# Editing a minibinder against a NUDIX domain-containing protein

The target was a NUDIX domain-containing protein from unclassified Caldilineaceae.

Target sequence: MARLRYVTGGGVVVCMDQVVLLDRPSRQEIRLPKGHVEPGEEPEVAARRETAEETGFADLRLLAGLGVQTVKFEYLNKRVRRTEHWFLYQLGSAVRQGRPPEDERQFRTMWRPWALARDLLTFEAERRILAEAILVWRKLQARA

Starting minibinder: EISEEIRDEVRVVAALLFLRIRERARDSSRGRRRRRRRSRSAVTSLVLRFFFAQLRSTNRRYGPPSERDVRSLFRLFIEAIASLRRRAAQ

Predicted complex (target, then binder):
């Protein structure tokens, strides 16, 4: 069975007690922003770029890395290993840049409180990332 | 009618404004000249700046809104700020 490996960067964007999610109605999925890390691109650069492209929020202030998660699954008779780099961002401005037309059609943005956001996410791997993000964010708020 | 996406964005703009106002209040606890930043004129200017920035973003994406829609967005914006203030007072 063939192997497929790739790397993604993704973002958790927070404003007070809320985070942004992506509603993808065509697939009945609710997701965190993420996309492929391109050749020569650093994971945090990819996470920032993909988050801005998918949500339109480009004023993103890095608060912390959320670590690396490995997701394994089978797809079309391939063993897939996806290495996901996740980052926590503070929203700096709610003014949205234009999104690529495909992202605009595919995704609606929504803001939800942390607890609701975690339960709304379709995939357990992303629920785990949000759970880590909540803990990190709370620690940072306690120090501020 | 104003989409849920736009309504969410207005609430986020209100949250950013609330954080800005709270940040100014913390800074003013350190000295007298920070008290000048609590004037109604300064807060009003900030409120209008945040609202008009959101309105420009909405206009760019969806075209000019009707007068009714502008009033509805402003009402939502003000209520979102009031809600945040109520939660902070608990």
């Amino acid at each position: 069975m063939a192997r497929l490996r790739y790397v993604t960067g993704g973002g958790v964007v927070v404003c007070m007690d809320q985070v942004v999610l992506l509603d993808r109605p065509s697939r009945q999925e609710i997701r965190l922003p993420k996309g492929h890390v391109e050749p020569g691109e650093e994971p945090e650069v990819a996470a920032r770029r993909e988050t801005a492209e998918e949500t339109g929020f480009a004023d993103l202030r890095l608060l912390a890395g959320l670590g690396v998660q490995t997701v394994k699954f089978e797809y079309l008779n391939k063993r897939v290993r996806r290495t996901e780099h996740w980052f926590l961002y503070q929203l700096g401005s709610a003014v949205r840049q234009g999104r690529p037309p495909e992202d605009e059609r595919q995704f609606r943005t929504m803001w939800r409180p942390w607890a609701l956001a975690r339960d709304l996410l379709t995939f357990e791997a992303e629920r785990r990332i949000l759970a880590e993000a909540i803990l990190v964010w709370r620690k940072l708020q306690a120090r501020a | 009618e104003i989409s849920e996406e736009i309504r969410d964005e207005v609430r986020v703009v209100a949250a950013l404004l609330f954080l800005r106002i709270r940040e100014r209040a913390r800074d003013s606890s350190r000295g007298r000249r920070r008290r000048r930043r609590r004037s109604r004129s300064a807060v009003t200017s900030l409120v209008l700046r945040f609202f008009f920035a959101q309105l420009r973003s909405t206009n760019r994406r969806y075209g000019p809104p009707s007068e009714r829609d502008v009033r509805s967005l402003f009402r939502l914006f003000i209520e979102a700020i009031a809600s945040l203030r109520r939660r902070a007072a608990q």

All structures and binding effects here were computed, and would need confirming by experiment.

Trial 1. Asp8Glu and Glu9Lys altered the binder's first helix, where Asp8 formed a salt bridge with target Arg112 and hydrogen-bonded to the Trp111 backbone, and Glu9 paired with target Arg96. For this variant, the predicted strength of binding shrank, so the starting design remained the running best. No reliable binding arrangement emerged. Lysine facing arginine may have replaced attraction with repulsion, though the edits were not tested separately.

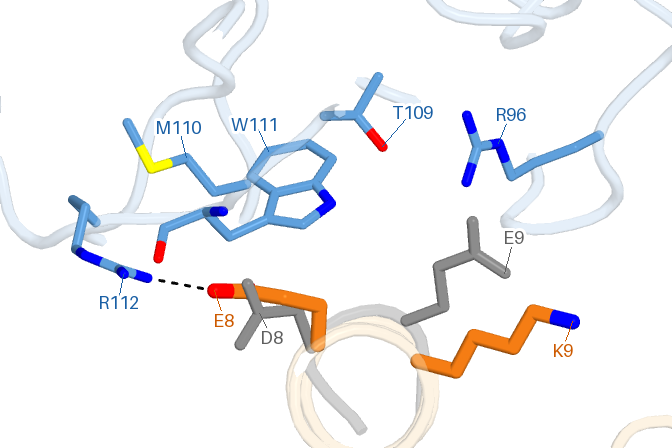
Asp8Glu and Glu9Lys near target Arg96, Trp111 and Arg112, with old side chains gray, new ones orange and target residues blue. Here and below, any dashes link polar atoms that lie close in one sampled model; the description keeps to bonds found in a majority of the models.

Trial 2. Ile6Gln replaced a first-helix residue that had no consistent contact with the target. According to the prediction, it made the binder better at holding the target, and the variant became the running best. Glutamine made no lasting contact either, so the interface did not explain the gain.

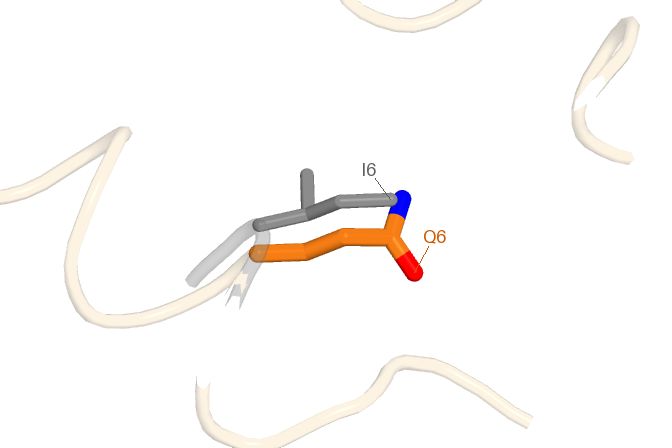
Ile6Gln, with no target residue near enough to be drawn.

Trial 3. Glu5Ser and Asp8Asn removed two negative charges from the first helix. Glu5 had formed salt bridges with target Arg96 and Arg99 and hydrogen bonds with Thr109, while Asp8 had engaged Trp111 and Arg112. In the modelled complex, the change was roughly affinity-neutral and was not kept. The binder shifted: Ser5 grazed target Met110 and Arg112, Asn8 retained the Trp111 contacts, and both Asn8 and binder Val12 met target Gln18. This repositioning may have offset the lost salt bridges.

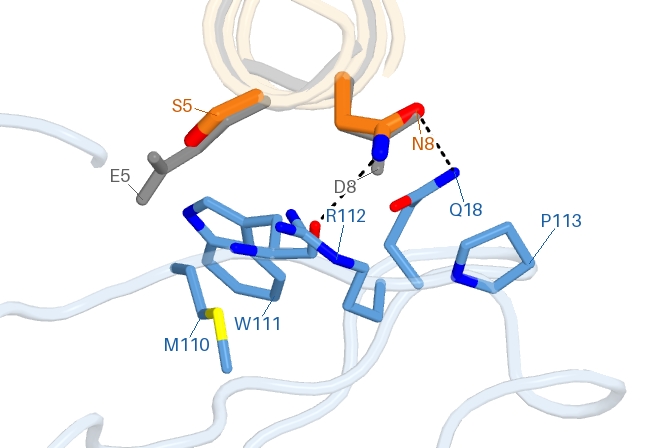
Glu5Ser and Asp8Asn near target Gln18, Met110, Trp111 and Arg112, with the old binder laid onto the new pose.

Trial 4. Glu5Tyr put an aromatic ring in place of the acid linking target Arg96, Arg99 and Thr109. Predicted binding strength fell sharply, and the running best stood. The variant could not be placed with confidence. Tyrosine, bulky and uncharged, probably could not reproduce the carboxylate's polar network.

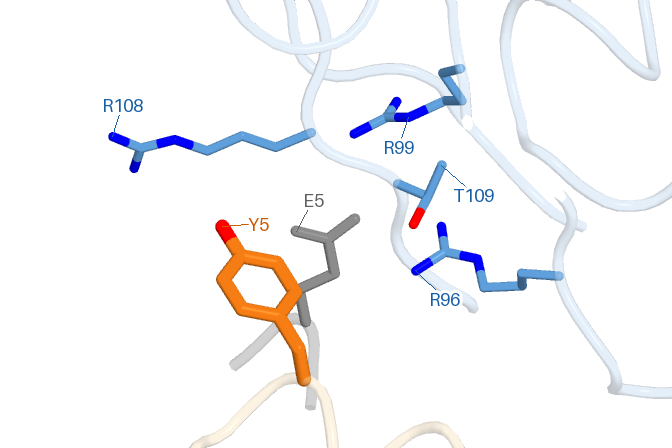
Glu5Tyr beside target Arg96, Arg99, Arg108 and Thr109.

Trial 5. Glu5Arg, Asp8Arg and Glu9Tyr replaced the three acids facing the target's arginines, while Arg61Glu reversed a second-helix charge lying against target Arg96. According to the prediction, these edits made the binder far worse at holding the target, and they were dropped. No dependable complex was found. An acid at position 61 might complement Arg96, but any benefit was probably overwhelmed by lost salt bridges and new repulsion.

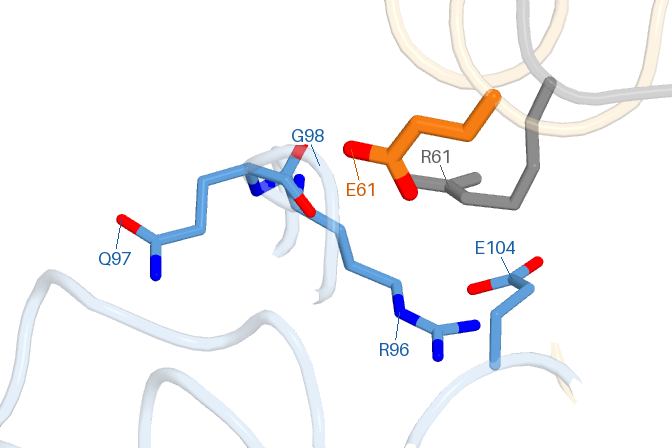
Arg61Glu near target Arg96, Gln97 and Glu104, with the variant laid onto the earlier design's pose.

Trial 6. Phe18His and Leu84Val changed two neighbours of target Met16: Phe18 rested against it from the first helix, and Leu84 brushed it from the third. The pair was computed to be about affinity-neutral and was not adopted. Both new side chains lay against Met16, and binder Glu5 gained contact with target Arg108. The flexible methionine seemed to accept differently shaped partners.

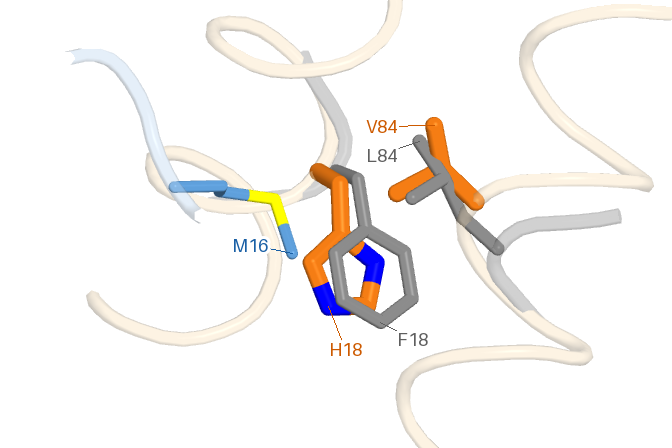
Phe18His and Leu84Val around target Met16.

Trial 7. Gln54Arg and Arg61Val edited the second helix, where Gln54 lightly touched target Ala94 and Arg61 leaned on target Arg96. The expected strength of binding declined, leaving the running best unchanged. The variant's placement was uncertain. Arg61 may have offered useful packing despite the like charges, or arginine may have fitted poorly at position 54.

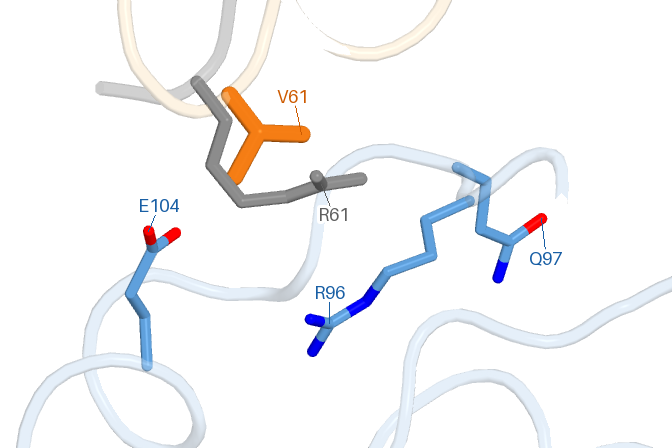
Arg61Val near target Arg96, Gln97 and Glu104.

Trial 8. Val13Ala shortened a first-helix residue that skimmed target Ala94, and Ser57Asn enlarged a second-helix residue that skimmed Arg96. The binder was predicted to hold the target better, and both edits entered the running best. Ala13 still only grazed Ala94, while Asn57 settled against target Val95. A closer fit to this loop was plausible, but neither edit could be credited alone.

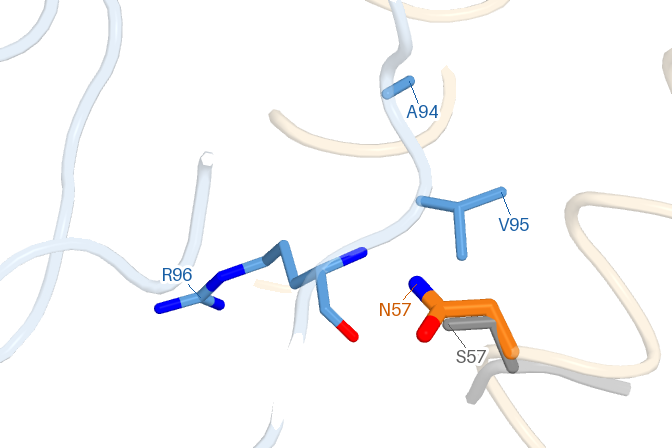
Ser57Asn beside target Ala94, Val95 and Arg96.

Trial 9. Glu5Ser and Leu19Val trimmed two first-helix residues. Glu5 had contacted target Arg96, Arg99, Arg108 and Thr109, and Leu19 had lain against Met16. In the model, this change was strongly affinity-reducing and was discarded. No trustworthy arrangement resulted. Serine had been tolerated alongside Asn8 in trial 3, so its cost may have depended on context, or shortening Leu19 may have hurt.

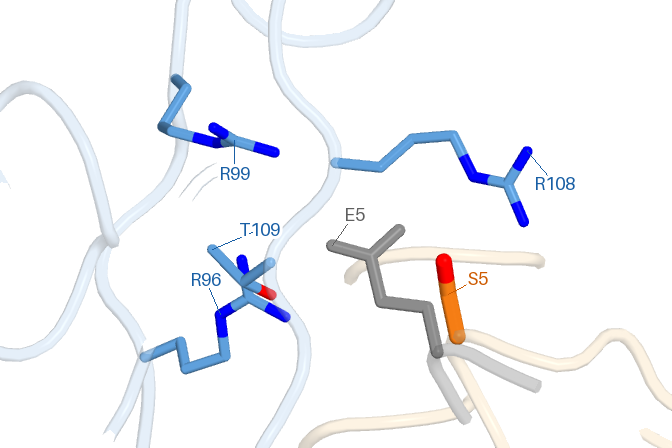
Glu5Ser near target Arg96, Arg99, Arg108 and Thr109.

Trial 10. Glu5Gln, Phe18Ile, Leu19Tyr and Arg26Gln ran along the first helix, changing the arginine-binding acid, two partners of target Met16 and a residue without regular contacts. Computed binding strength decreased, and none was kept. Gln5 only brushed target Arg96 and Thr109. Ile18 and Tyr19 still met Met16, Tyr19 reached target Gln90, and Gln26 reached Ala144. Elsewhere, binder Leu16 lost target Leu91, and binder Arg20 bonded to the Gly92 backbone but approached the target's own Arg61. The lost salt bridges may have outweighed the added contacts.

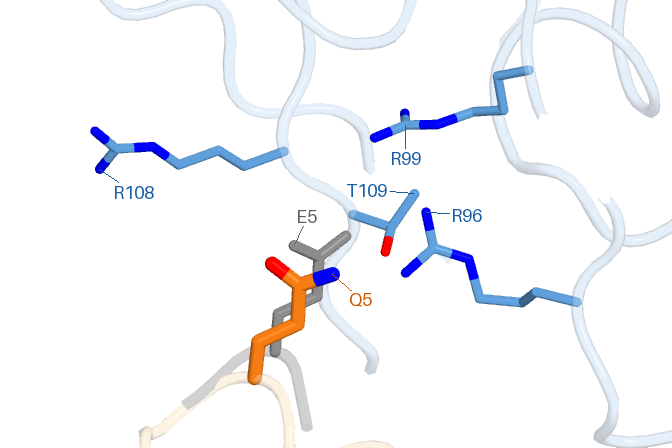
Glu5Gln beside target Arg96, Arg99, Arg108 and Thr109.

Trial 11. Val12Trp enlarged a first-helix residue nestled against target Cys15 and Trp111. According to the prediction, it made the binder much worse at holding the target, so valine stayed. No convincing complex formed in the model. The space beside these strand residues was probably too tight for an indole ring.

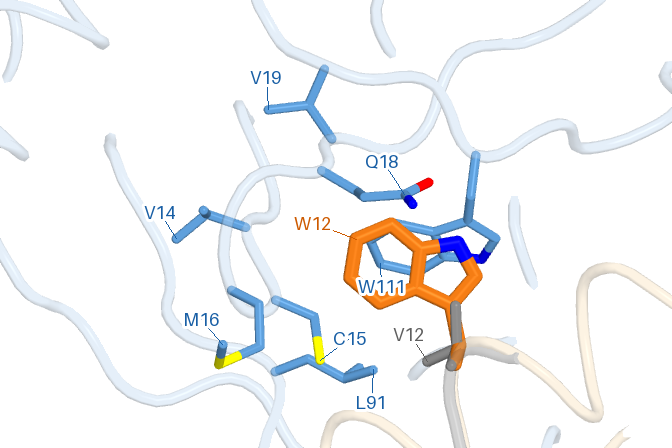
Val12Trp near target Cys15, Gln18, Leu91 and Trp111, with the variant laid onto the earlier design's pose.

Trial 12. Leu16His and Gln54Thr changed a first-helix leucine that covered target Cys15, Leu91, Ser93 and Ala94, and the glutamine just reaching Ala94. The modelled change was strongly affinity-reducing and was rejected. The binder's position was unresolved. Polar histidine may have suited this partly hydrophobic patch poorly, although Gln54Thr could also have contributed.

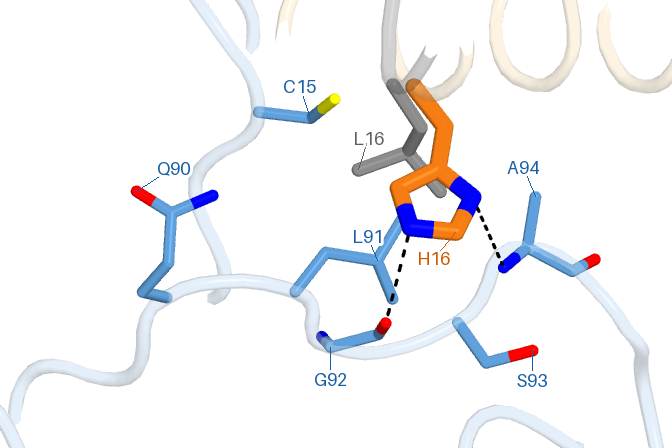
Leu16His near target Cys15, Leu91, Ser93 and Ala94.

Trial 13. Glu5Ser and Leu19Tyr replaced the acid bridging target Arg96 and Arg99 and the leucine against target Met16. Predicted binding strength dropped steeply, and the running best was retained. New contacts could not be assigned reliably. The resemblance to trial 9 pointed toward the shared loss of Glu5, but both variants had also lost Leu19.

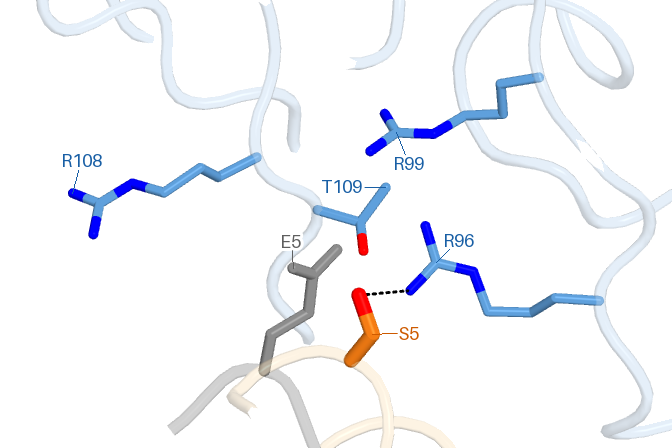
Glu5Ser with target Arg96, Arg99, Arg108 and Thr109.

Trial 14. Glu5Gln and Arg61Lys exchanged two residues for close relatives. Glu5 had bonded to target Arg96, Arg99 and Thr109, and binder Arg61, near the same arginines, now formed a salt bridge with target Glu104. The prediction had the binder holding the target far less well, and both edits were dropped. Gln5 preserved the Thr109 hydrogen bonds without the salt bridges, while Lys61 lost Glu104 yet remained near Arg96. Hydrogen bonding alone apparently could not make up for the lost charge pairs.

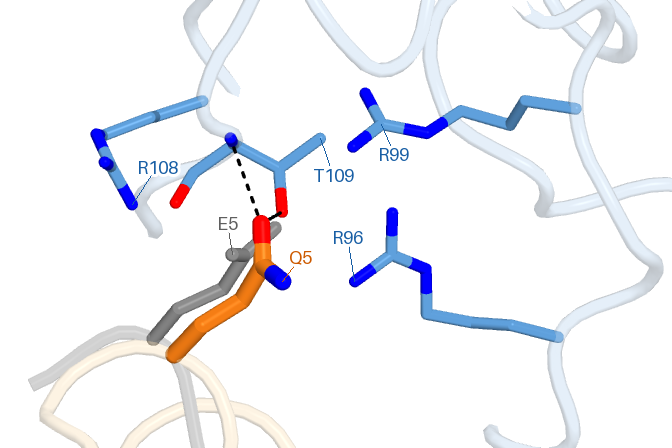
Glu5Gln near target Arg96, Arg99, Arg108 and Thr109.

Trial 15. Leu16His and Gln54Ala altered the leucine on the target's Cys15 and Leu91 patch and the glutamine beside Ala94. The change was computed to reduce affinity greatly and was not kept. His16 hydrogen-bonded to the backbone of target Gly92 and Ala94 but left Cys15 and Leu91, and Ala54 made no persistent contact. Binder Asn57 gained a bond to the Ala94 backbone, while Glu5 lost its bonds to Arg96 and Thr109. The new polar contacts seemingly came at the expense of more valuable ones.

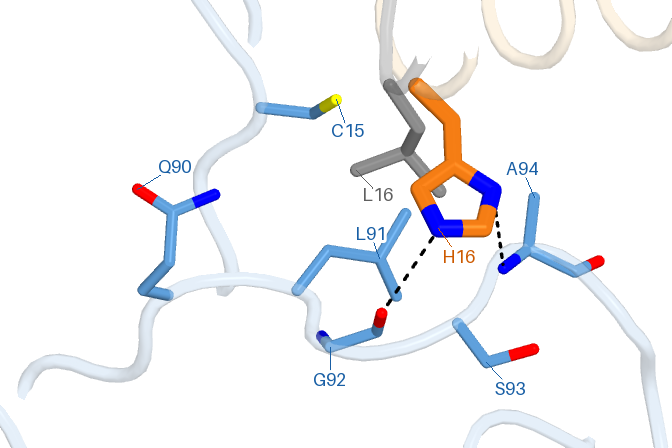
Leu16His beside target Cys15, Leu91, Gly92 and Ala94.

Trial 16. Glu5Arg reversed the charge facing target Arg96 and Arg99, and Tyr62Phe removed a hydroxyl from a second-helix residue that grazed Arg96. For this variant, expected binding strength shrank markedly, and the running best stood. No clear binding mode emerged. Repulsion between Arg5 and the target's arginines was the likeliest cause, though it was not isolated.

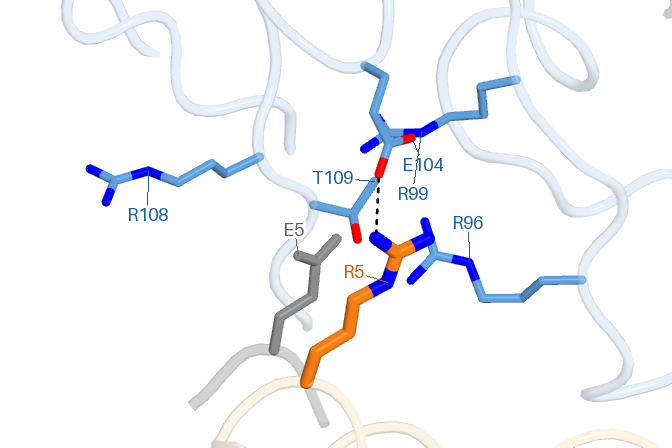
Glu5Arg near target Arg96, Arg99, Glu104 and Arg108.

Trial 17. Leu16Val shortened the residue spanning target Cys15, Leu91, Ser93 and Ala94, and Ala53Arg lengthened a second-helix residue with no stable contact. According to the prediction, the binder became better at holding the target, and this variant became the running best. Val16 rested only on Ser93, and Arg53 brushed target Val95. Binder Arg20 and Gln54 gained hydrogen bonds to the backbone of target Gly92 and Ala94, respectively, although binder Arg61 lost its Glu104 bridge. The smaller nonpolar side chain may have let the loop sit closer, but the edits' shares were unknown.

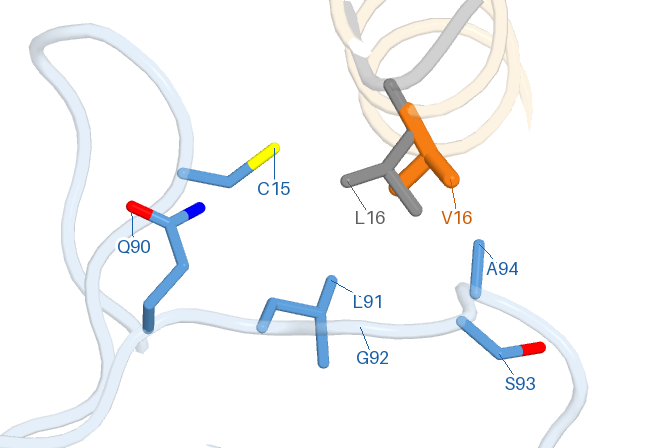
Leu16Val near target Cys15, Leu91, Ser93 and Ala94.

Trial 18. Ala15Met, Val43Leu, Asn57Ser and Leu84Ala involved all three helices. Ala15 had just reached target Cys15 and Met16, Val43 had no regular partner, Asn57 had contacted Val95 and the Arg96 backbone, and Leu84 had rested on Met16. In the modelled complex, the combination was affinity-enhancing and was kept. Met15 spread across target Cys15, Met16 and Gln18, Ser57 and Ala84 retained Val95 and Met16, and Leu43 stayed unengaged. Binder Arg61 regained Glu104 while nearing Arg99, and binder Arg87 added packing against target Asp17. Fuller coverage by methionine was a plausible reason, though no edit was tested alone.

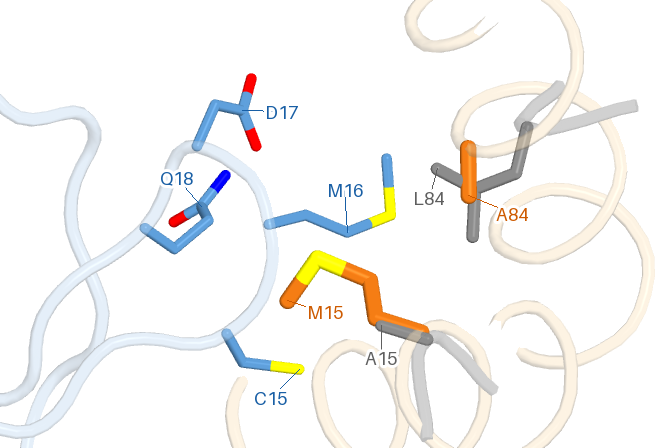
Ala15Met and Leu84Ala near target Cys15, Met16, Asp17 and Gln18.

The trial 18 design was the best overall, with a confidently modelled interface and predicted binding far better than the start's. It carried Ile6Gln, Val13Ala, Ala15Met, Leu16Val, Val43Leu, Ala53Arg and Leu84Ala, with position 57 back at serine.

Final minibinder: EISEEQRDEVRVAAMVLFLRIRERARDSSRGRRRRRRRSRSALTSLVLRFFFRQLRSTNRRYGPPSERDVRSLFRLFIEAIASARRRAAQ

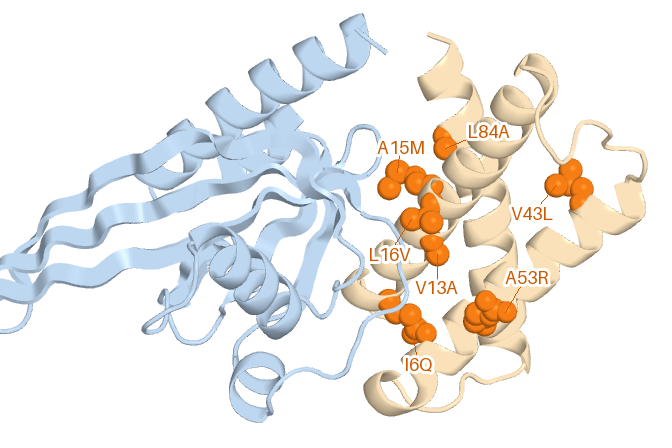
The final complex, with the target pale blue, the binder pale orange and side chains that differ from the start as orange spheres.

Against this target, the predictions favored acids at binder positions 5, 8 and 9, facing target Arg96 and Arg112 and hydrogen-bonding to Thr109 and Trp111. Beside them, they favored a compact valine at 12 against target Cys15 and Trp111, and nonpolar side chains at 15, 18, 19 and 84 around target Met16, with some latitude at 18 and 84. Along the target loop from Gly92 to Val95, the preferred design combined small residues at 16 and 57 with backbone hydrogen bonds from binder Arg20 and Gln54. Binder arginines at 61 and 87 paired with target Glu104 and Asp17.

The predictions argued most directly against bulky aromatics at 5 or 12. From combined edits, they also disfavored positive charges in the acidic cluster, histidine at 16, and replacing Leu19, Gln54 or Arg61. Losing Glu5 was tolerated only once, together with Asp8Asn and a shifted pose, so keeping that charge was the better-supported choice.